User: Which surface does this nanobody cover on its target, a bacterial PadR family transcriptional regulator?

Target: MGDAPLSTPVFQILLSLADADLHGYAIIQDVAARTDGDVRLTASTLYAAVKRLLDADWIEELAPRERPPDDDARRRYYRLTPSGRRAVRTEARRLERLTAMARAKRVLPPLRPGDT

Starting binder: QVQLVESGGGSVQAGGSLRLSCAASGRDSSDYHMAWFRQAPGKERENVAVILPSGAVTYYAESVKGRFTISRDNAKNTVYLQMNSLKPEDTAVYYCAAIPPGQGRYGGRWEPEYWGQGTQVTVSS

Structure prediction before any mutation:
Amino acid sequence: MGDAPLSTPVFQILLSLADADLHGYAIIQDVAARTDGDVRLTASTLYAAVKRLLDADWIEELAPRERPPDDDARRRYYRLTPSGRRAVRTEARRLERLTAMARAKRVLPPLRPGDT
Amino acid sequence: QVQLVESGGGSVQAGGSLRLSCAASGRDSSDYHMAWFRQAPGKERENVAVILPSGAVTYYAESVKGRFTISRDNAKNTVYLQMNSLKPEDTAVYYCAAIPPGQGRYGGRWEPEYWGQGTQVTVSS
């Protein structure tokens, strides 16, 4: 999982968890909103990815005492591990390089100075 | 630098409603988690509600769940708190707050970087 490009579901899940510790349905909602509906994870796609991410130690499940106080007792919450944060960073840098190539080839316009 | 200005506070009878607004300005303000906190006389400031940058994910303190709704309009850089079924216990100064990206650990530790000046809400019996 480490060196290959991340699938769209995996990248988006990790990106949502970079913002906050979330339960599965919240991840689905956040991904759909951030992508303006272009990425709508089904429950089965989400939990298949979550299983792989847990097995890879890129995310971990929060203990019950770490969960938010208004928590539904059945909700399982996840957070990025240091390994998961590195994985999403590596993919983000790969995508950054790809967009730089697109700009060099005039597929995208050049960045304006001060756009940060 | 993010600047936050609250409005919409006031006095209301128990059972009434108020809507607070928070105008955010500053670079990348739409990338922040936005939150409402409140501080009642003699009590510590407490988180009331949080909304993630996408606007799709929210968290509420148990004491306000079902009665308060946080929302945001990123085009206007404005965050709202709709407060319904108000109780005298909701009397407090309400503060808008901005929490940096990557600081959204939900385990009860929201650490704002920027705060508004606060707006008084008074709920009488």

Expert: It covers a patch of helices and loops where acidic side chains mix with alanines and arginines. All structures and outcomes here are computed, not measured. Numbering runs sequentially along each chain, and residues are the binder's unless marked as the target's.

User: Round 1 is R27L/G102N/G107H. R27 has no stable contact, G102 grazes target A18 and D19, and G107 grazes target D21 and E66. Is binding up, down or flat?

Expert: Down, by prediction. N102 hydrogen-bonds to target D19 and D21 and meets target A20, H107 skims target E66, and L27 stays uninvolved. These contacts don't explain the loss.

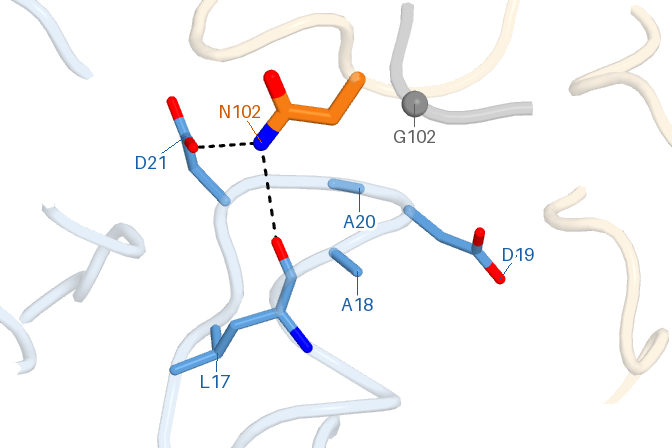
G102N beside target L17 through D21, with the old residue gray, the new orange and the target blue. Throughout, dashed lines are the polar contacts of just the one model drawn; a bond that most other predictions lack is treated as absent in the text.

User: Does G102A alone, at that same light contact, raise, lower or preserve binding?

Expert: It lowers predicted binding. A102 holds no contact, though Y106 now meets target R79. Since even a methyl group costs something, this CDR3 loop may need glycine's flexibility.

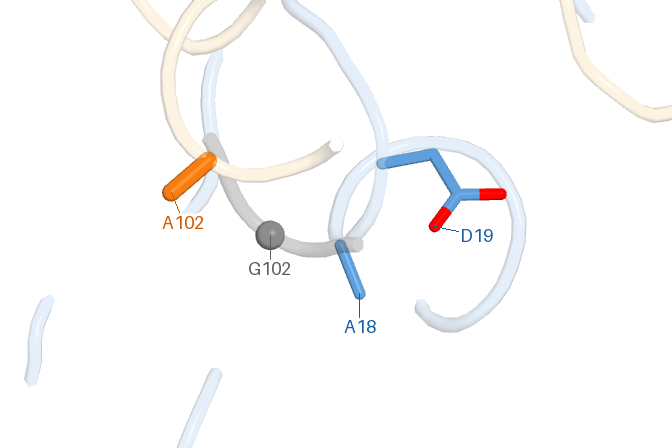
G102A beside target A18 and D19.

User: Evaluate G102W/G104H/G107N. All three glycines touch lightly, G104 at target D19 through D21.

Expert: Predicted affinity decreases sharply, with no reliable binding position. Replacing the glycines may crowd or stiffen the loop.

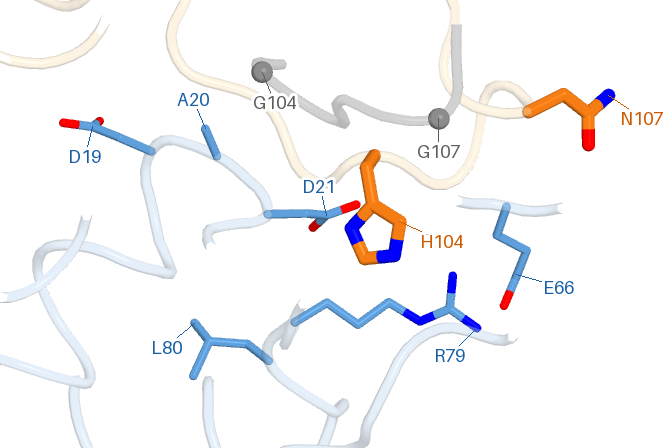
G104H/G107N overlaid on the earlier pose, near target D19, D21 and E66.

User: D28, in CDR1, has no lasting contact. Your call on D28E: keep, cut or indifferent?

Expert: Indifferent; modelled binding is flat, so D28 stays. Glutamate retains the charge and likewise finds no partner.

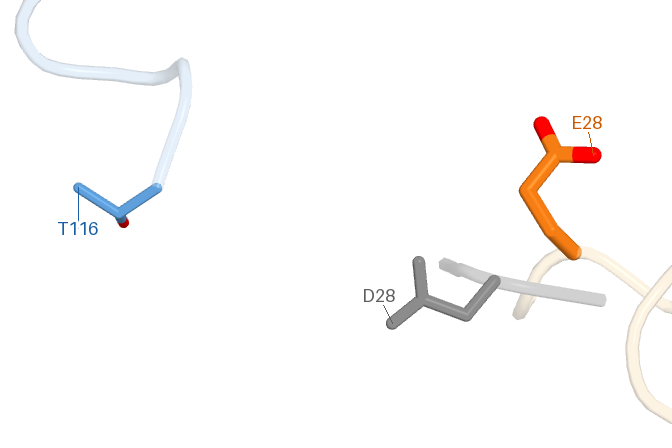
D28E with target T116.

User: L52 rests against target A20, Y106 brushes target D21, and G102 skims target D19. Is binding preserved, improved or reduced following L52N/G102E/Y106V?

Expert: Greatly reduced in the prediction, which settles on no convincing arrangement. Glutamate near acidic target D19 could be repelled, but no swap is isolated.

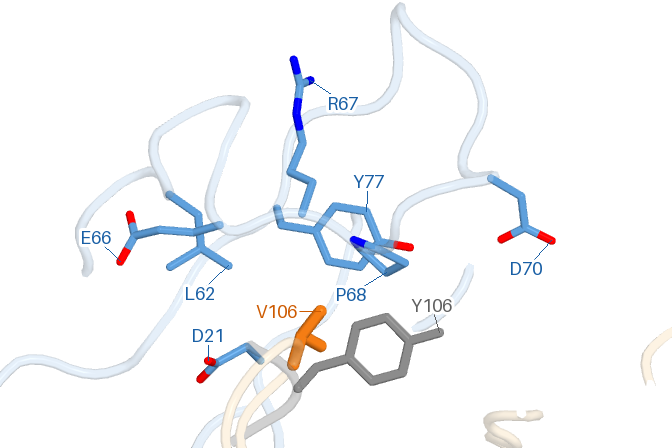
Y106V with target D21, L62 and E66.

User: S54 hydrogen-bonds to target D30, Y59 to target D21's backbone, and Y106 grazes that aspartate. Is S54Q/Y59R/Y106H better or worse than the incumbent, still our starting design?

Expert: Far worse, as computed, and without a dependable pose. Disturbing those CDR2 contacts may contribute.

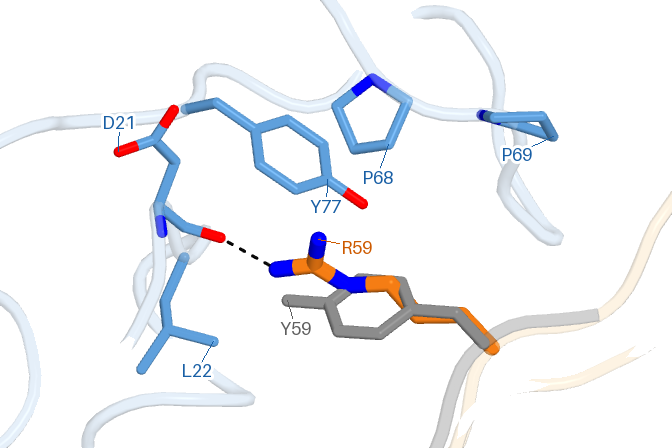
Y59R with target D21, L22 and P68.

User: S54A/G107Y replaces that serine bonded to target D30 and the glycine skimming target D21 and E66. Up, down or flat?

Expert: Predicted binding is up, making this the incumbent. A54 nestles against target A33 and R34, and Y107 against target P68. Nonpolar contact plausibly outweighs the lost hydrogen bond, though either swap could be responsible.

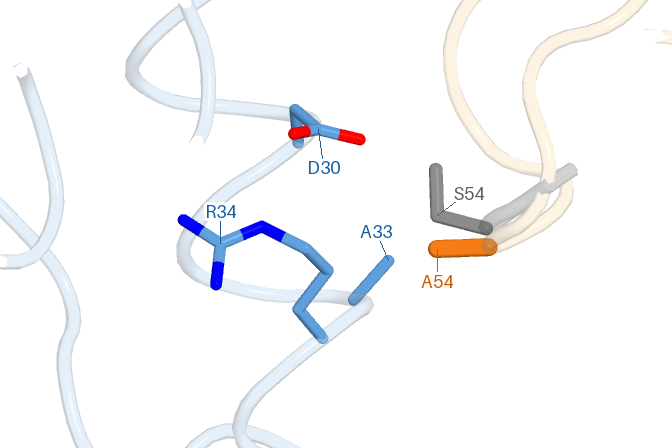
S54A with target D30, A33 and R34.

User: R105 now lightly touches target D19 through D21. Does R105N raise, lower or preserve binding?

Expert: It preserves predicted binding. Asparagine makes similarly faint contact, suggesting the charge adds little here. The incumbent stands.

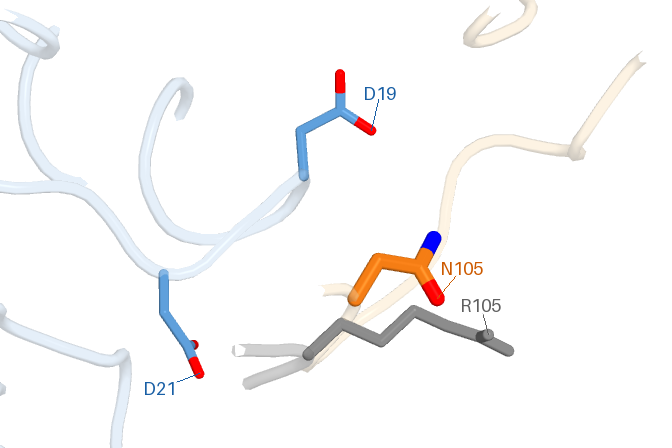
R105N with target D19 and D21.

User: Evaluate A54Q, where alanine sits against target A33 and R34.

Expert: Computed affinity decreases steeply. Glutamine meets the same residues, so contacts alone don't explain it; a small side chain probably fits this helix better.

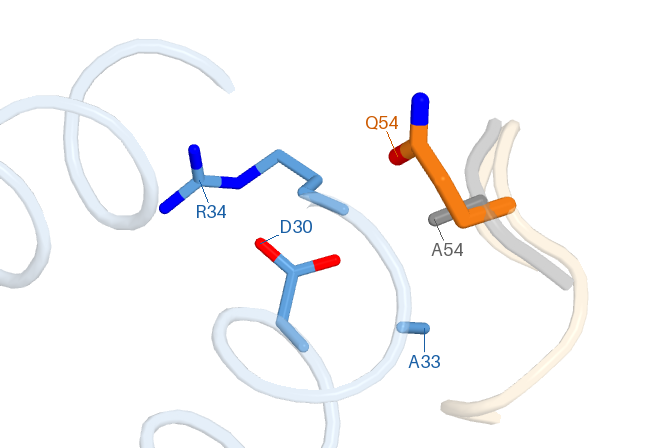
A54Q with target D30, A33 and R34.

User: H33 lies against target D19 and hydrogen-bonds to its backbone, A54 meets target A33 and R34, and Y107 meets target P68. Keep or cut H33T/A54F/Y107W?

Expert: Cut; predicted binding worsens. T33 loses contact, F54 retains alanine's partners, and W107 adds target P69. G102 also gains backbone hydrogen bonds. The vacancy at 33 or bulk at 54 may outweigh those gains.

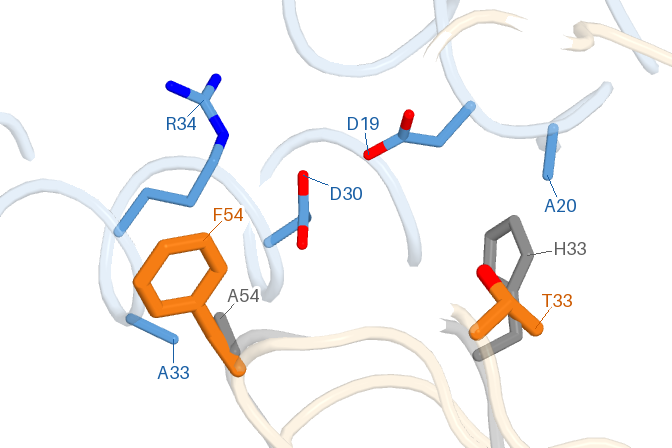
H33T/A54F with target D19, A33 and R34.

User: H33L replaces that same histidine bonded to target D19. Is binding preserved, improved or reduced?

Expert: Improved, by prediction, so L33 joins the incumbent. It loses the hydrogen bond and only brushes target D19, leaving the gain unexplained by contacts. Perhaps leucine is easier to bury than polar histidine.

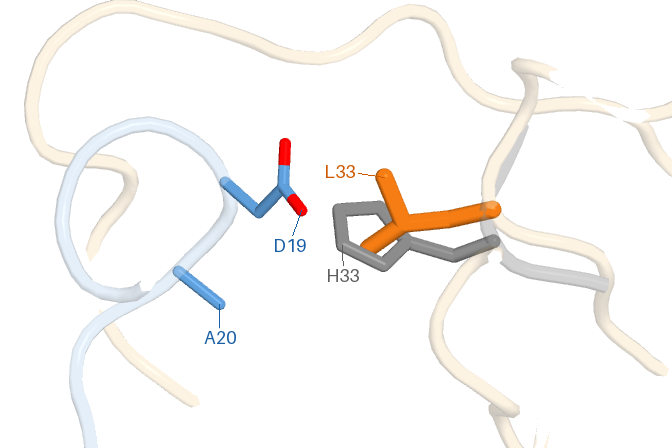
H33L with target D19 and A20.

User: Y106 and Y107 now hydrogen-bond through their backbones to target D21. Y106 also lies against target L62 and E66 and bonds to the target backbone at E66 and R67. A54 still meets target A33 and R34. Is A54N/Y106A/Y107E better or worse?

Expert: Much worse, as modelled, with no trustworthy placement. Removing the aromatic rings, adding acid near an acidic surface and enlarging residue 54 are all plausible causes.

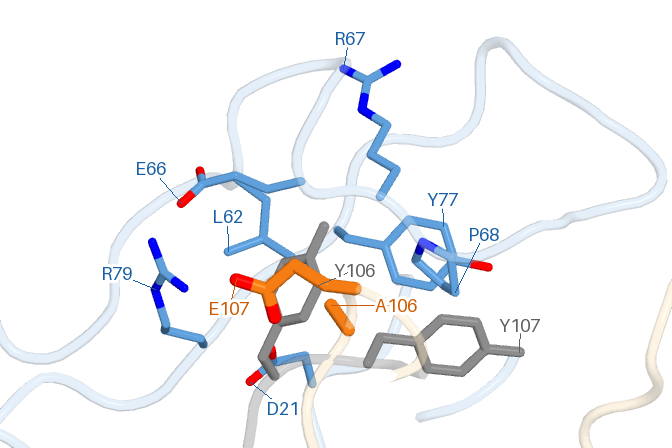
Y106A/Y107E with target D21, L62, E66 and P68.

User: Round 13 is R105N/Y106R/E111K. R105 grazes target D21, Y106 has the contacts just described, and E111 has no steady partner. Up, down or flat?

Expert: Up in the prediction, and all three carry forward. N105 hydrogen-bonds to target D19's backbone, and G102's backbone also bonds to that residue. R106 lies against target R79 despite their like charges, while K65 loses a salt bridge to target D70. R105N alone is neutral on the earlier design, so credit remains unclear.

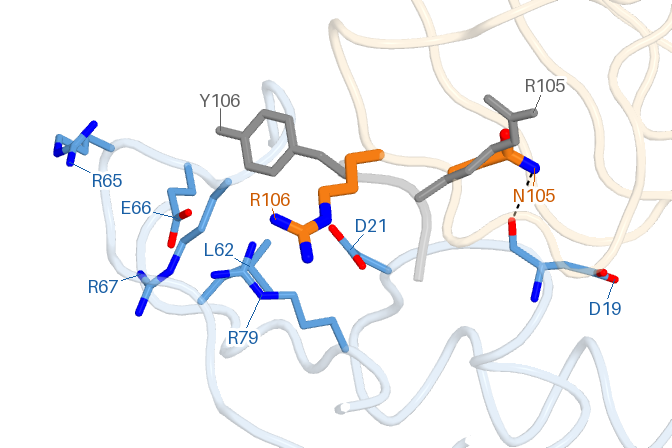
R105N/Y106R with target D19, E66 and R79.

User: Does N105Q, replacing the asparagine bonded to target D19's backbone, raise, lower or preserve binding?

Expert: It raises predicted binding and becomes the incumbent. Q105 forms backbone-to-backbone hydrogen bonds with target D19 and D21 and rests on target A20. The extra methylene may let the main chains align.

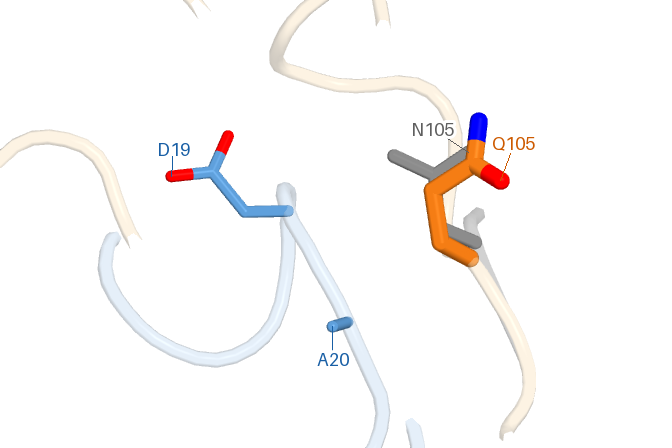
N105Q with target D19 and A20.

User: Evaluate Y59R/G104T/Y107N. Y59 bonds to target D21's backbone and contacts target L22 and P68. G104 pairs backbones with target A18, and Y107 covers target P68 and P69.

Expert: Expected affinity decreases. R59 keeps the hydrogen bond but loses target L22, T104 merely grazes target R85, and N107 disengages. K65 and G102 also lose hydrogen bonds. Reduced aromatic packing and disturbed backbone pairing could each matter.

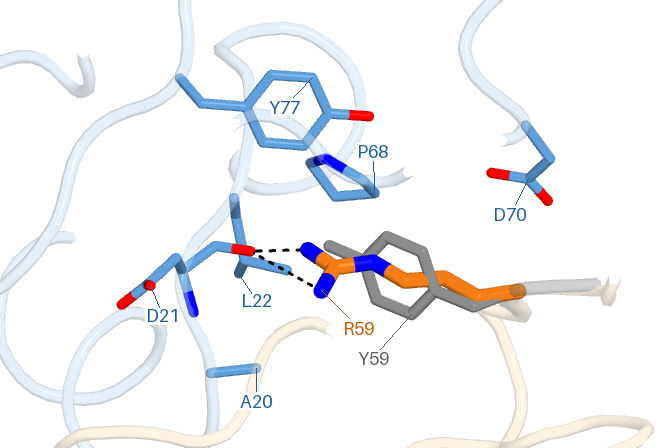
Y59R with target D21, L22 and P68.

User: L52 contacts target L22, V57 contacts target A26 and D30, and G102's backbone bonds to target D19 and R85. Keep or cut L52D/V57N/G102M?

Expert: Cut; modelled binding worsens greatly, and no credible pose emerges. Polar replacements probably spoil the nonpolar packing, and methionine may distort the loop.

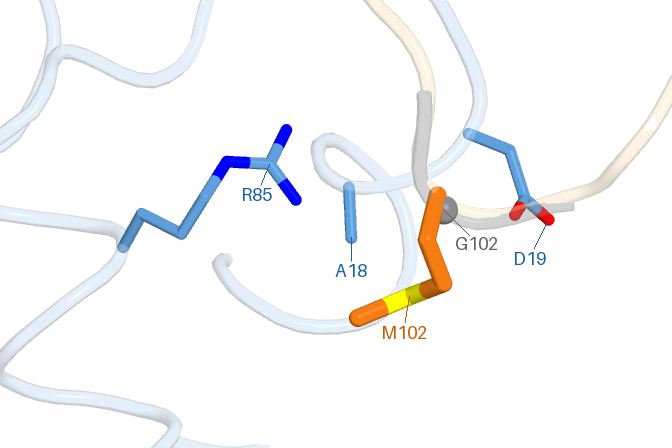
G102M overlaid on the earlier pose, with target A18, D19 and R85.

User: L52N/Q105M changes the leucine against target L22 and the glutamine along target D19 through D21. Preserved, improved or reduced?

Expert: Predicted binding is heavily reduced. N52 hydrogen-bonds to target D30, while M105 only skims target D21. V57 loses target A26, and Q103 loses its backbone pairing with target A18, suggesting that the binder shifts.

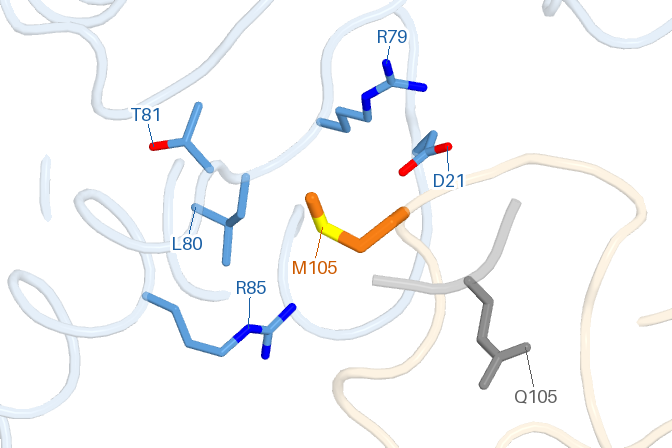
Q105M with the old binder overlaid on the new pose, near target D21, R79 and R85.

User: P101 just reaches target D19. Is P101R better or worse than the incumbent?

Expert: Far worse, by prediction. R101 gains a salt bridge to target D19, but L33 loses its packing there and Q105 loses target A20. Proline's rigidity may hold the loop in a shape worth more than the charge pair.

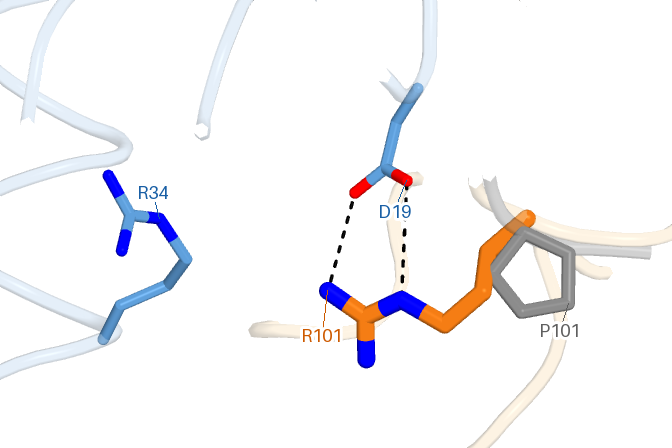
P101R with target D19 and R34.

User: Which design is best overall, and what does this target want?

Expert: The round 14 design, H33L/S54A/R105Q/Y106R/G107Y/E111K, is predicted to bind far better than the start, with a confidently modelled interface.

Final binder: QVQLVESGGGSVQAGGSLRLSCAASGRDSSDYLMAWFRQAPGKERENVAVILPAGAVTYYAESVKGRFTISRDNAKNTVYLQMNSLKPEDTAVYYCAAIPPGQGQRYGRWKPEYWGQGTQVTVSS

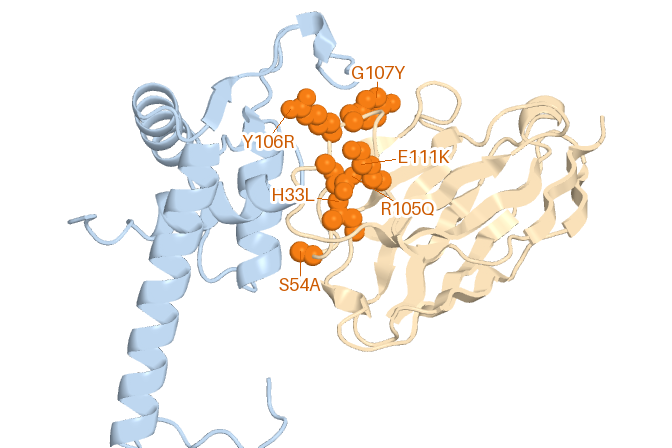
The final complex, with the target pale blue, the binder pale orange and changed side chains as orange spheres.

The predictions favor a CDR3 whose backbone, from 102 to 105, hydrogen-bonds along target A18, D19 and D21, with proline at 101, glycines at 102 and 104, and glutamine at 105. Around it they favor nonpolar packing: L33 against target D19, L52 against target L22, a small A54 against target A33 and R34, and V57 against target A26 and D30. Tyrosines at 59 and 107 cover target P68. R106 and K111 are carried along without individual evidence of benefit.

They disfavor replacing G102, enlarging residue 54, and trading P101 for a salt bridge. Small polar or acidic residues at 52, 57 or 107 also fare poorly, though only combined swaps support that.